# Editing a minibinder against a DUF4399 domain-containing protein

The target is a DUF4399 domain-containing protein from an Acidimicrobiia bacterium.

Target sequence: MLMRYRMSLVLWLALLVAACGSGDEAAVTSHAHAAGEPTHAHSMSEMVEAVGPDLPSVVLTVTADPVSGFNVYARCTNLTWAPDKAGLDHVDGEGHGHLYVDGEKVARIYGEWYHLTGLAPGTHEVKVSLNANTHAAYAVDGVEVADSVTIEVG

Starting minibinder: MELTEEDREAARRFIKEGAEVLFEAIEKAREGGEPSSELIELQQAFYDNFPIDEEKDLDETARRLRYDPRYREVYDEFIRLARELIR

Here is the predicted structure of the unmutated complex.
Amino acid sequence: MLMRYRMSLVLWLALLVAACGSGDEAAVTSHAHAAGEPTHAHSMSEMVEAVGPDLPSVVLTVTADPVSGFNVYARCTNLTWAPDKAGLDHVDGEGHGHLYVDGEKVARIYGEWYHLTGLAPGTHEVKVSLNANTHAAYAVDGVEVADSVTIEVG
Amino acid sequence: MELTEEDREAARRFIKEGAEVLFEAIEKAREGGEPSSELIELQQAFYDNFPIDEEKDLDETARRLRYDPRYREVYDEFIRLARELIR
């Protein structure tokens, strides 16, 4: 039942993703050997101040999935999910989320739910930030709009 | 193979439509409890297969949707699966 559907879906999607070759596990350093220059810090620090009477916020909960992994719920207020506008001009209140585990970005998310797998045993910090169409993080009074929780993986 | 602005706009429209179907499926699942991880993963995989985050991603997605029948079949399957989960 669940296992058959899950295996069929995963196999189908894994073949398509592998064929596209857009995985980010390839830590090849041939072009990055001279990359002592700090582009990563600049990207991580870009923020845009939220405007309007209805300011965005997020509350994060992370729960173990009954079958495997963890379900991340990023309950957002005053954010309009705009997956079709990612990378386009800023429209106040539109955007998406960025998911981090232990400070590393693992995904862009275009809805309140994410199924998180592949964590090593131990303590992990899970964080979601709300981001504008331009990928800049929303801020309220200079403070990033984000939430984080700590989870224990067995 | 020349992309037009119409091709790019069509790709955005397909992604918006697909995203809306997946949002509806997740919202319907929430009426009965929490969405299953399978449904959540379907949404994740949709954006992995049809990236539009940057101009190059949109162009690649638009080319595939316009000129690759197998890629359009994949899109249709995502929509079909999401709609089945709404029922």
């Amino acid at each position: 039942m669940l296992m058959r559907y899950r295996m069929s879906l995963v196999l189908w999607l894994a073949l398509l993703v592998a064929a596209c070759g857009s995985g980010d596990e390839a830590a090849v350093t041939s072009h990055a050997h001279a990359a002592g220059e700090p582009t990563h810090a600049h990207s991580m620090s870009e923020m845009v101040e939220a405007v309007g009477p209805d300011l965005p916020s997020v509350v994060l909960t992370v729960t173990a999935d009954p079958v495997s992994g963890f379900n991340v719920y990023a309950r957002c207020t005053n954010l309009t999910w705009a997956p079709d506008k990612a990378g386009l001009d800023h429209v106040d209140g539109e955007g998406h989320g960025h998911l981090y585990v232990d400070g590393e970005k693992v995904a862009r998310i275009y809805g309140e739910w994410y199924h998180l797998t592949g964590l090593a045993p131990g303590t992990h910090e899970v964080k979601v930030s709300l981001n504008a169409n331009t990928h800049a993080a929303y801020a309220v009074d200079g403070v990033e709009v984000a939430d984080s929780v700590t989870i224990e993986v067995g | 193979m020349e992309l037009t602005e119409e091709d790019r706009e069509a790709a955005r429209r397909f992604i918006k439509e697909g995203a809306e179907v997946l949002f509806e499926a997740i919202e319907k699942a929430r009426e009965g409890g929490e969405p299953s991880s399978e449904l959540i993963e379907l949404q994740q995989a949709f954006y992995d297969n049809f990236p539009i985050d940057e101009e190059k991603d949109l162009d690649e997605t638009a080319r595939r949707l316009r000129y690759d029948p197998r890629y359009r079949e994949v899109y249709d399957e995502f929509i079909r699966l999401a709609r089945e989960l709404i029922r």

Every structure and every change in binding described here is predicted, not measured.

## Helices 1 and 2

If Y47N is tested, it should come out far behind the starting design, our first baseline. On binder helix 2, Y47 rests against the target's loop residues P83 and Y110. With asparagine there, no reliable bound arrangement emerges, probably because a small amide cannot replace the broad ring that suits proline and tyrosine partners. Y47 stays.

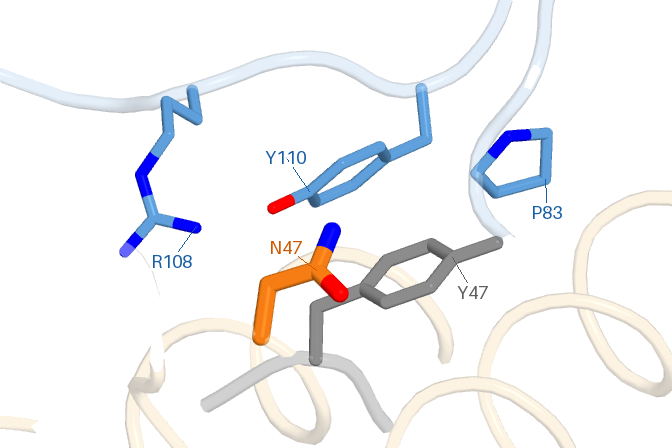
Y47N beside target P83, R108 and Y110, with the old side chain gray, the new one orange and target residues blue. Dashes in these pictures mark polar contacts in a single prediction; some don't hold up in repeat predictions, and the text doesn't count them.

The E41L mutant is predicted to bind more strongly than the baseline. At this helix 2 position, both side chains lie against H115 on a target strand, although binder D53 loses contact with target A86. Leucine may cover the histidine ring without the cost of stripping water from a carboxylate. E41L joins the baseline.

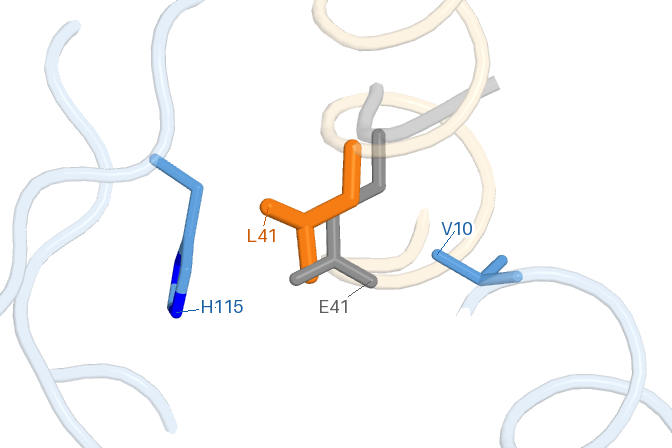
E41L with target V10 and H115.

The F23Y mutant is predicted to associate about as readily as the baseline. On helix 1, F23 touches target W81 and Y110; tyrosine keeps the W81 contact and hydrogen-bonds to the Y110 backbone. The binder shifts, bringing its I40 against target N71 but separating its E38 and L81 from target R6 and L13. Gains and losses may cancel, and the edit is set aside.

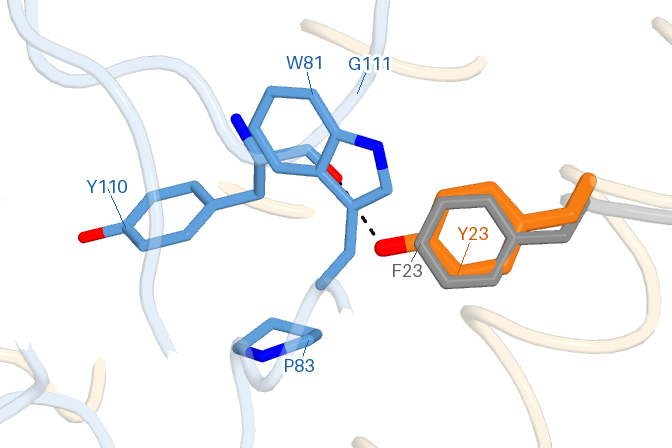
F23Y among target W81, P83, Y110 and G111.

Together, I15M, I26E, L41A and N49Y give a large predicted regression. In the baseline, I15 and I26 on helix 1 graze the target, the first at P83 and D84, the second at W113. On helix 2, L41 meets target H115 and N49 meets target V17. The mutant has no dependable placement and is dropped. New charge beside the tryptophan or reduced cover of the histidine could contribute, but neither is isolated.

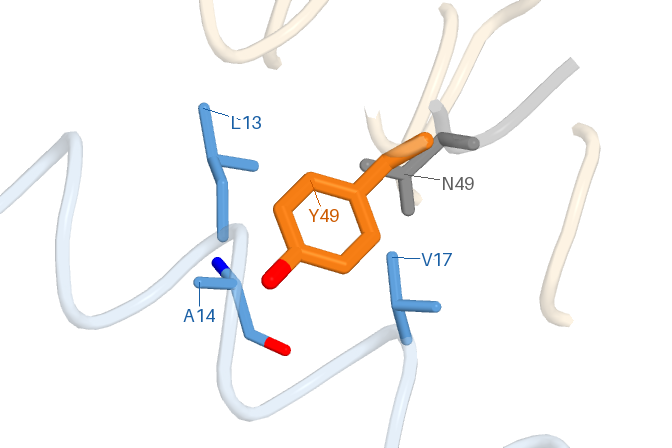
N49Y near target L13, A14 and V17, with the mutant overlaid on the baseline pose.

Q44K sharply weakens predicted affinity. On helix 2, Q44 lies against target Y114 and H115 and hydrogen-bonds to the H115 backbone. Lysine retains only the Y114 contact, and binder S37 trades target H115 for a hydrogen bond to target D65. Glutamine's neutral amide appears to fit this strand in a way that a flexible, charged amine does not. Q44 is kept.

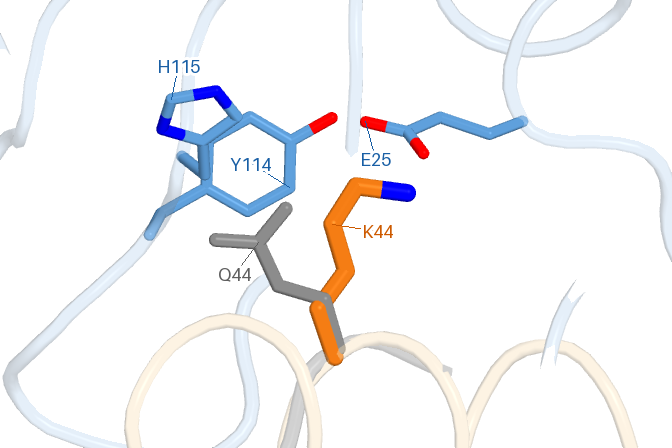
Q44K with target E25, Y114 and H115.

## Helix 4 and its neighbors

If F23Y, N49Y, E77Q and L81I are tested together, they should come out ahead of the baseline. Binder Y23 keeps target W81 but loses Y110, while binder Y49 still meets target V17. On helix 4, E77 only brushes target W12 and L13, whereas Q77 settles against W12 and L16. Binder I81 keeps target L9 but gives up L13.

The binder also shifts, gaining a hydrogen bond from its S37 to target D65 and losing the salt bridge from its E54 to target R108. Removing a charge beside the target's hydrophobic helix may help, but no single edit can be credited. All four enter the baseline.

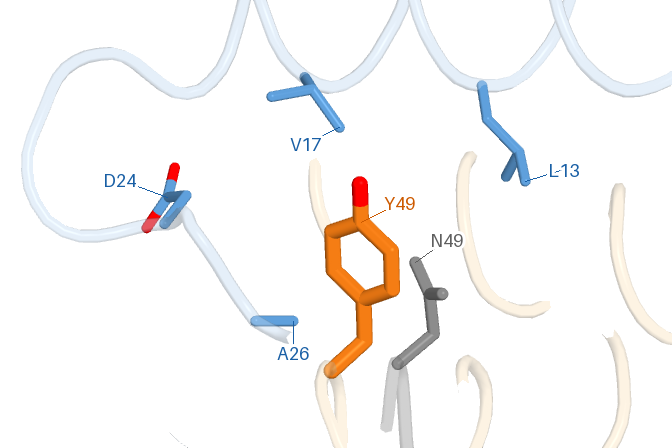
N49Y with target L13, V17, D24 and A26.

The L39W mutant is expected to show stronger binding than the baseline. At this helix 2 position, leucine and tryptophan both merely skim target Y5, so the local contacts do not explain the gain. The effect may be indirect, since binder E34 now touches target T63 and hydrogen-bonds to target N71. L39W is carried forward.

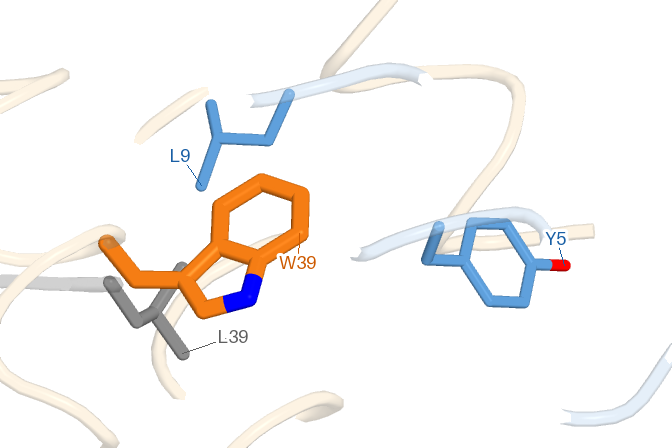
L39W beside target Y5 and L9.

With E84Q, the binder is expected to associate about as readily as the baseline. On helix 4, E84 forms a salt bridge with target R4 and a backbone hydrogen bond to target Y5, while glutamine makes no lasting contact. These polar interactions may offer little advantage over contact with water. The baseline retains E84.

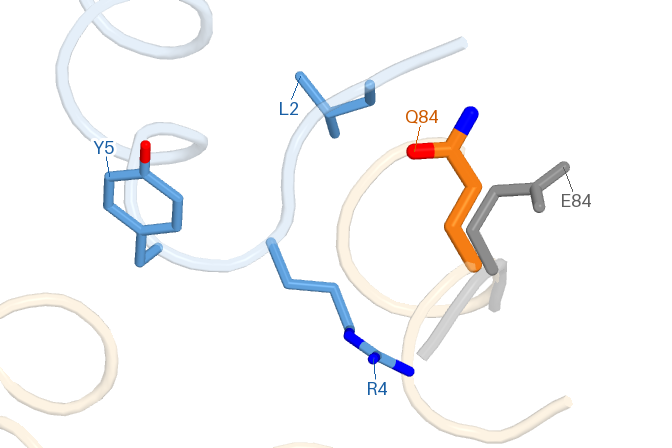
E84Q near target L2, R4 and Y5.

Q43I is a large computed step back from the baseline. On helix 2, Q43 only grazes target G111 and W113, yet the isoleucine mutant cannot be placed with confidence. Such light contacts do not account for the loss, and the edit is discarded.

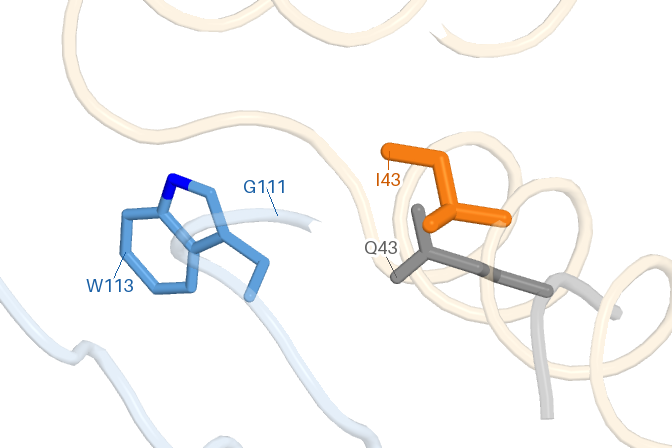
Q43I with target G111 and W113.

L85A greatly lowers modelled affinity. From helix 4, L85 leans on the ring of target Y5, which alanine scarcely reaches. Binder I15, I26 and E34 also lose target P83, W113 and T63, respectively, although binder D53 gains a salt bridge with target R108. Leucine's nonpolar bulk may help seat the wider interface, and it stays.

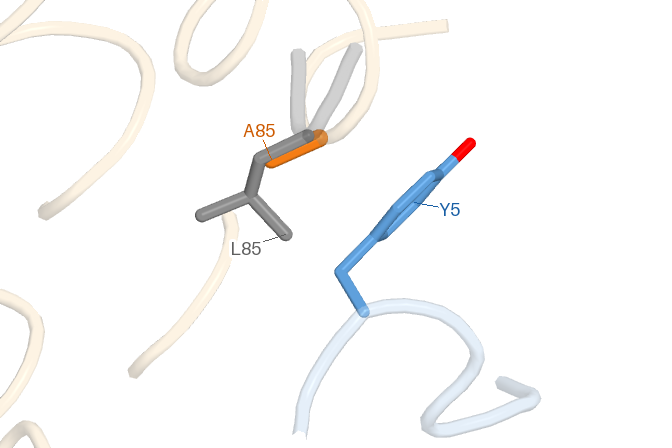
L85A beside target Y5.

## Across the binding face

If E27T, Q44R, Y49D and R64F are tested together, they should fall far behind the baseline. The binder adopts a different pose. T27 removes a like-charge pairing between helix 1 and target E112, but R44 loses the hydrogen bond to the target's H115 backbone. Binder position 49 exchanges light contact with target L16 and V17 for a hydrogen bond to target S8. On helix 3, F64 reaches target Y5, where R64 had no steady partner. The loss at position 44 echoes Q44K, though the cause is not isolated. None is kept.

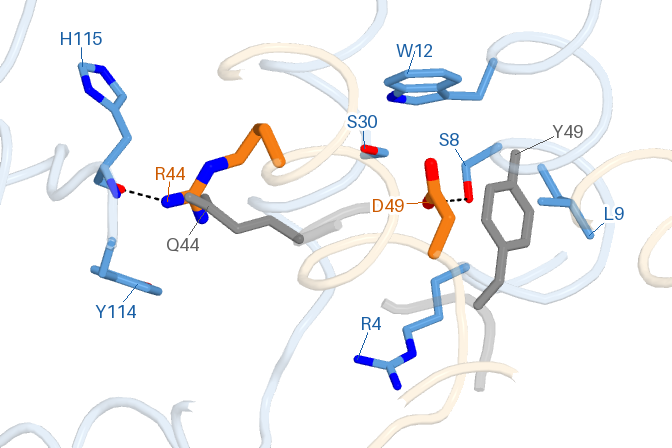
Y49D and Q44R with target residues including S8, W12, Y114 and H115, with the baseline binder overlaid on the new pose.

The mutant combining E38F, Q44N, I52Y and I81Q is expected to bind far more weakly. In the baseline, binder E38 forms a salt bridge with target R6, and Q44 bonds to the target backbone. The binder's loop residue I52 fits against target P83 and Y110, and its I81 now meets target W12. Removing the charge, shortening the amide or altering either isoleucine could matter, but no trustworthy complex emerges to distinguish them. The baseline stands.

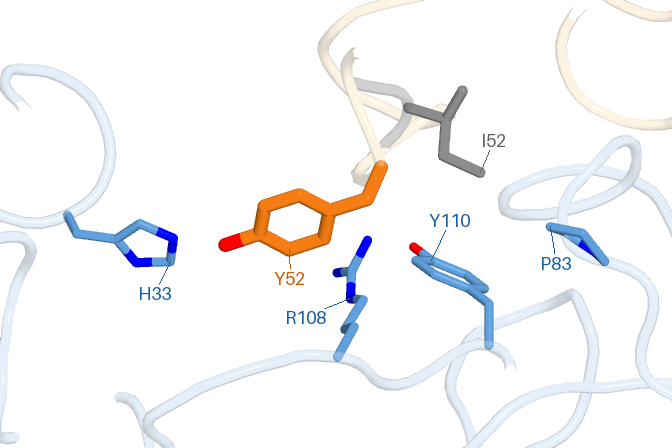
I52Y near target H33, P83, R108 and Y110, with the mutant overlaid on the baseline pose.

With I26K, P35L, R64L and Q77L, the binder is predicted to associate far less readily. In the baseline, I26 and the loop residue P35 both press against target W113, R64 has no stable target contact, and Q77 only brushes target W12. The mutant's placement is uncertain. Disturbing the nonpolar cover of W113 is a plausible but unproven cause, and the set is dropped.

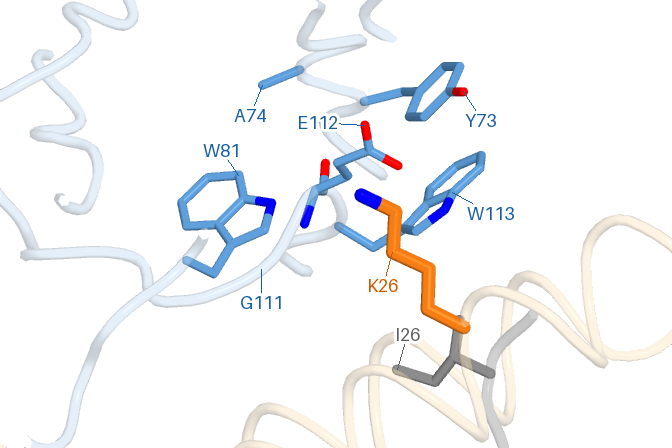
I26K near target Y73, W81, E112 and W113, with the mutant overlaid on the baseline pose.

## The loop before helix 2, and position 81

E34W is a predicted regression from the baseline. The binder's loop residue E34 touches target T63, N71 and W113 and hydrogen-bonds to N71. Tryptophan keeps those neighbors and adds target T61 and Y73, but loses the bond. The extra surface apparently does not repay that loss, so E34 stays.

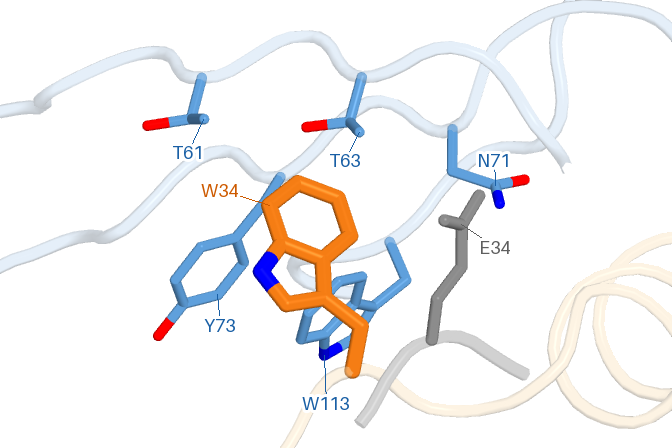
E34W among target T61, T63, N71, Y73 and W113.

I81T leaves computed affinity essentially as it is. On helix 4, I81 sits against target W12, whereas the smaller threonine only skims target L9 and W12. Binder E34 meanwhile exchanges packing against target T63 for a hydrogen bond to it. Either close contact at position 81 matters little or the new bond compensates. The baseline keeps I81.

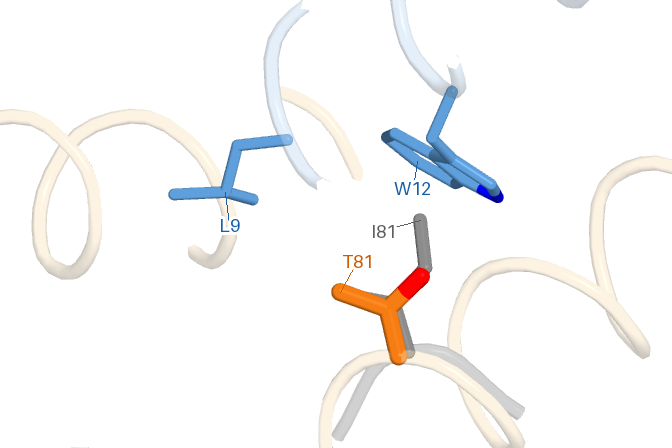
I81T beside target L9 and W12.

If E34Y is tested, it should trail the baseline. In this binder loop, tyrosine retains target W113 but loses T63 and N71, including the hydrogen bond. As with E34W, the result suggests that a hydrogen bond to target N71 is worth more than an aromatic ring. The edit is not adopted.

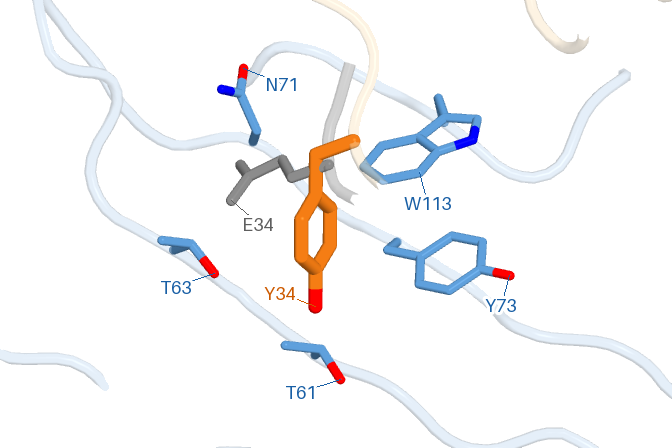
E34Y among target T61, T63, N71, Y73 and W113.

The S36L mutant is predicted to bind much more weakly than the baseline. In the same binder loop, S36 hardly touches target R6. Leucine lies against target N71 and W113 and makes a backbone hydrogen bond to target D65. However, the binder shifts, and its E34 loses target T63, W113 and the bond to N71. Leucine seems to displace a more useful residue, so S36 stays.

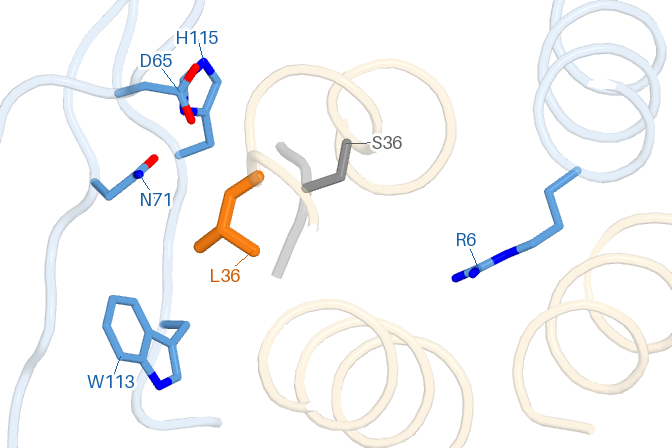
S36L with target R6, D65, N71, W113 and H115.

## The whole interface

The best design is the baseline established by L39W. It carries F23Y, L39W, E41L, N49Y, E77Q and L81I, has a confidently modelled interface, and is predicted to bind far better than the start.

Final sequence: MELTEEDREAARRFIKEGAEVLYEAIEKAREGGEPSSEWILLQQAFYDYFPIDEEKDLDETARRLRYDPRYREVYDQFIRIARELIR

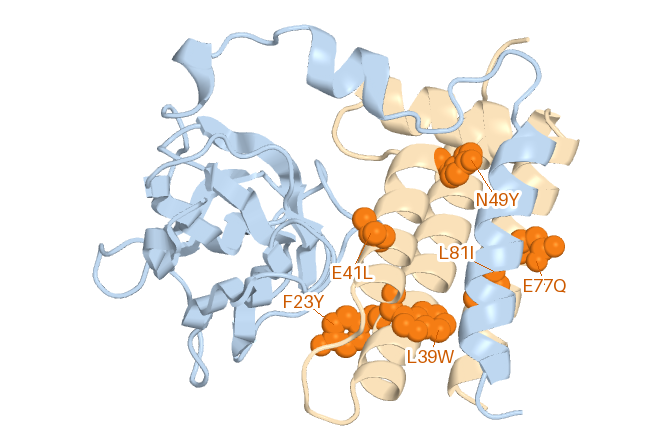
The final complex, with the target pale blue, the binder pale orange and side chains that differ from the start as orange spheres.

The predictions favor a binder that covers the target's W113–H115 strand with nonpolar side chains, here I26, P35, I40 and L41, while its Q44 offers an amide to the strand's backbone. They also favor an aromatic residue at binder position 47 against target P83 and Y110, leucine at 85 against target Y5, and glutamate at 34 bonded to target N71. Tryptophan at binder position 39 and glutamine at 43 are preferred for less clear reasons, while positions 23, 81 and 84 tolerate some change.

The predictions argue against shrinking binder Y47 or L85, or placing lysine at 44, isoleucine at 43, an aromatic ring at 34 or leucine at 36. In that loop especially, they favor preserving the hydrogen bond to target N71 over adding bulk.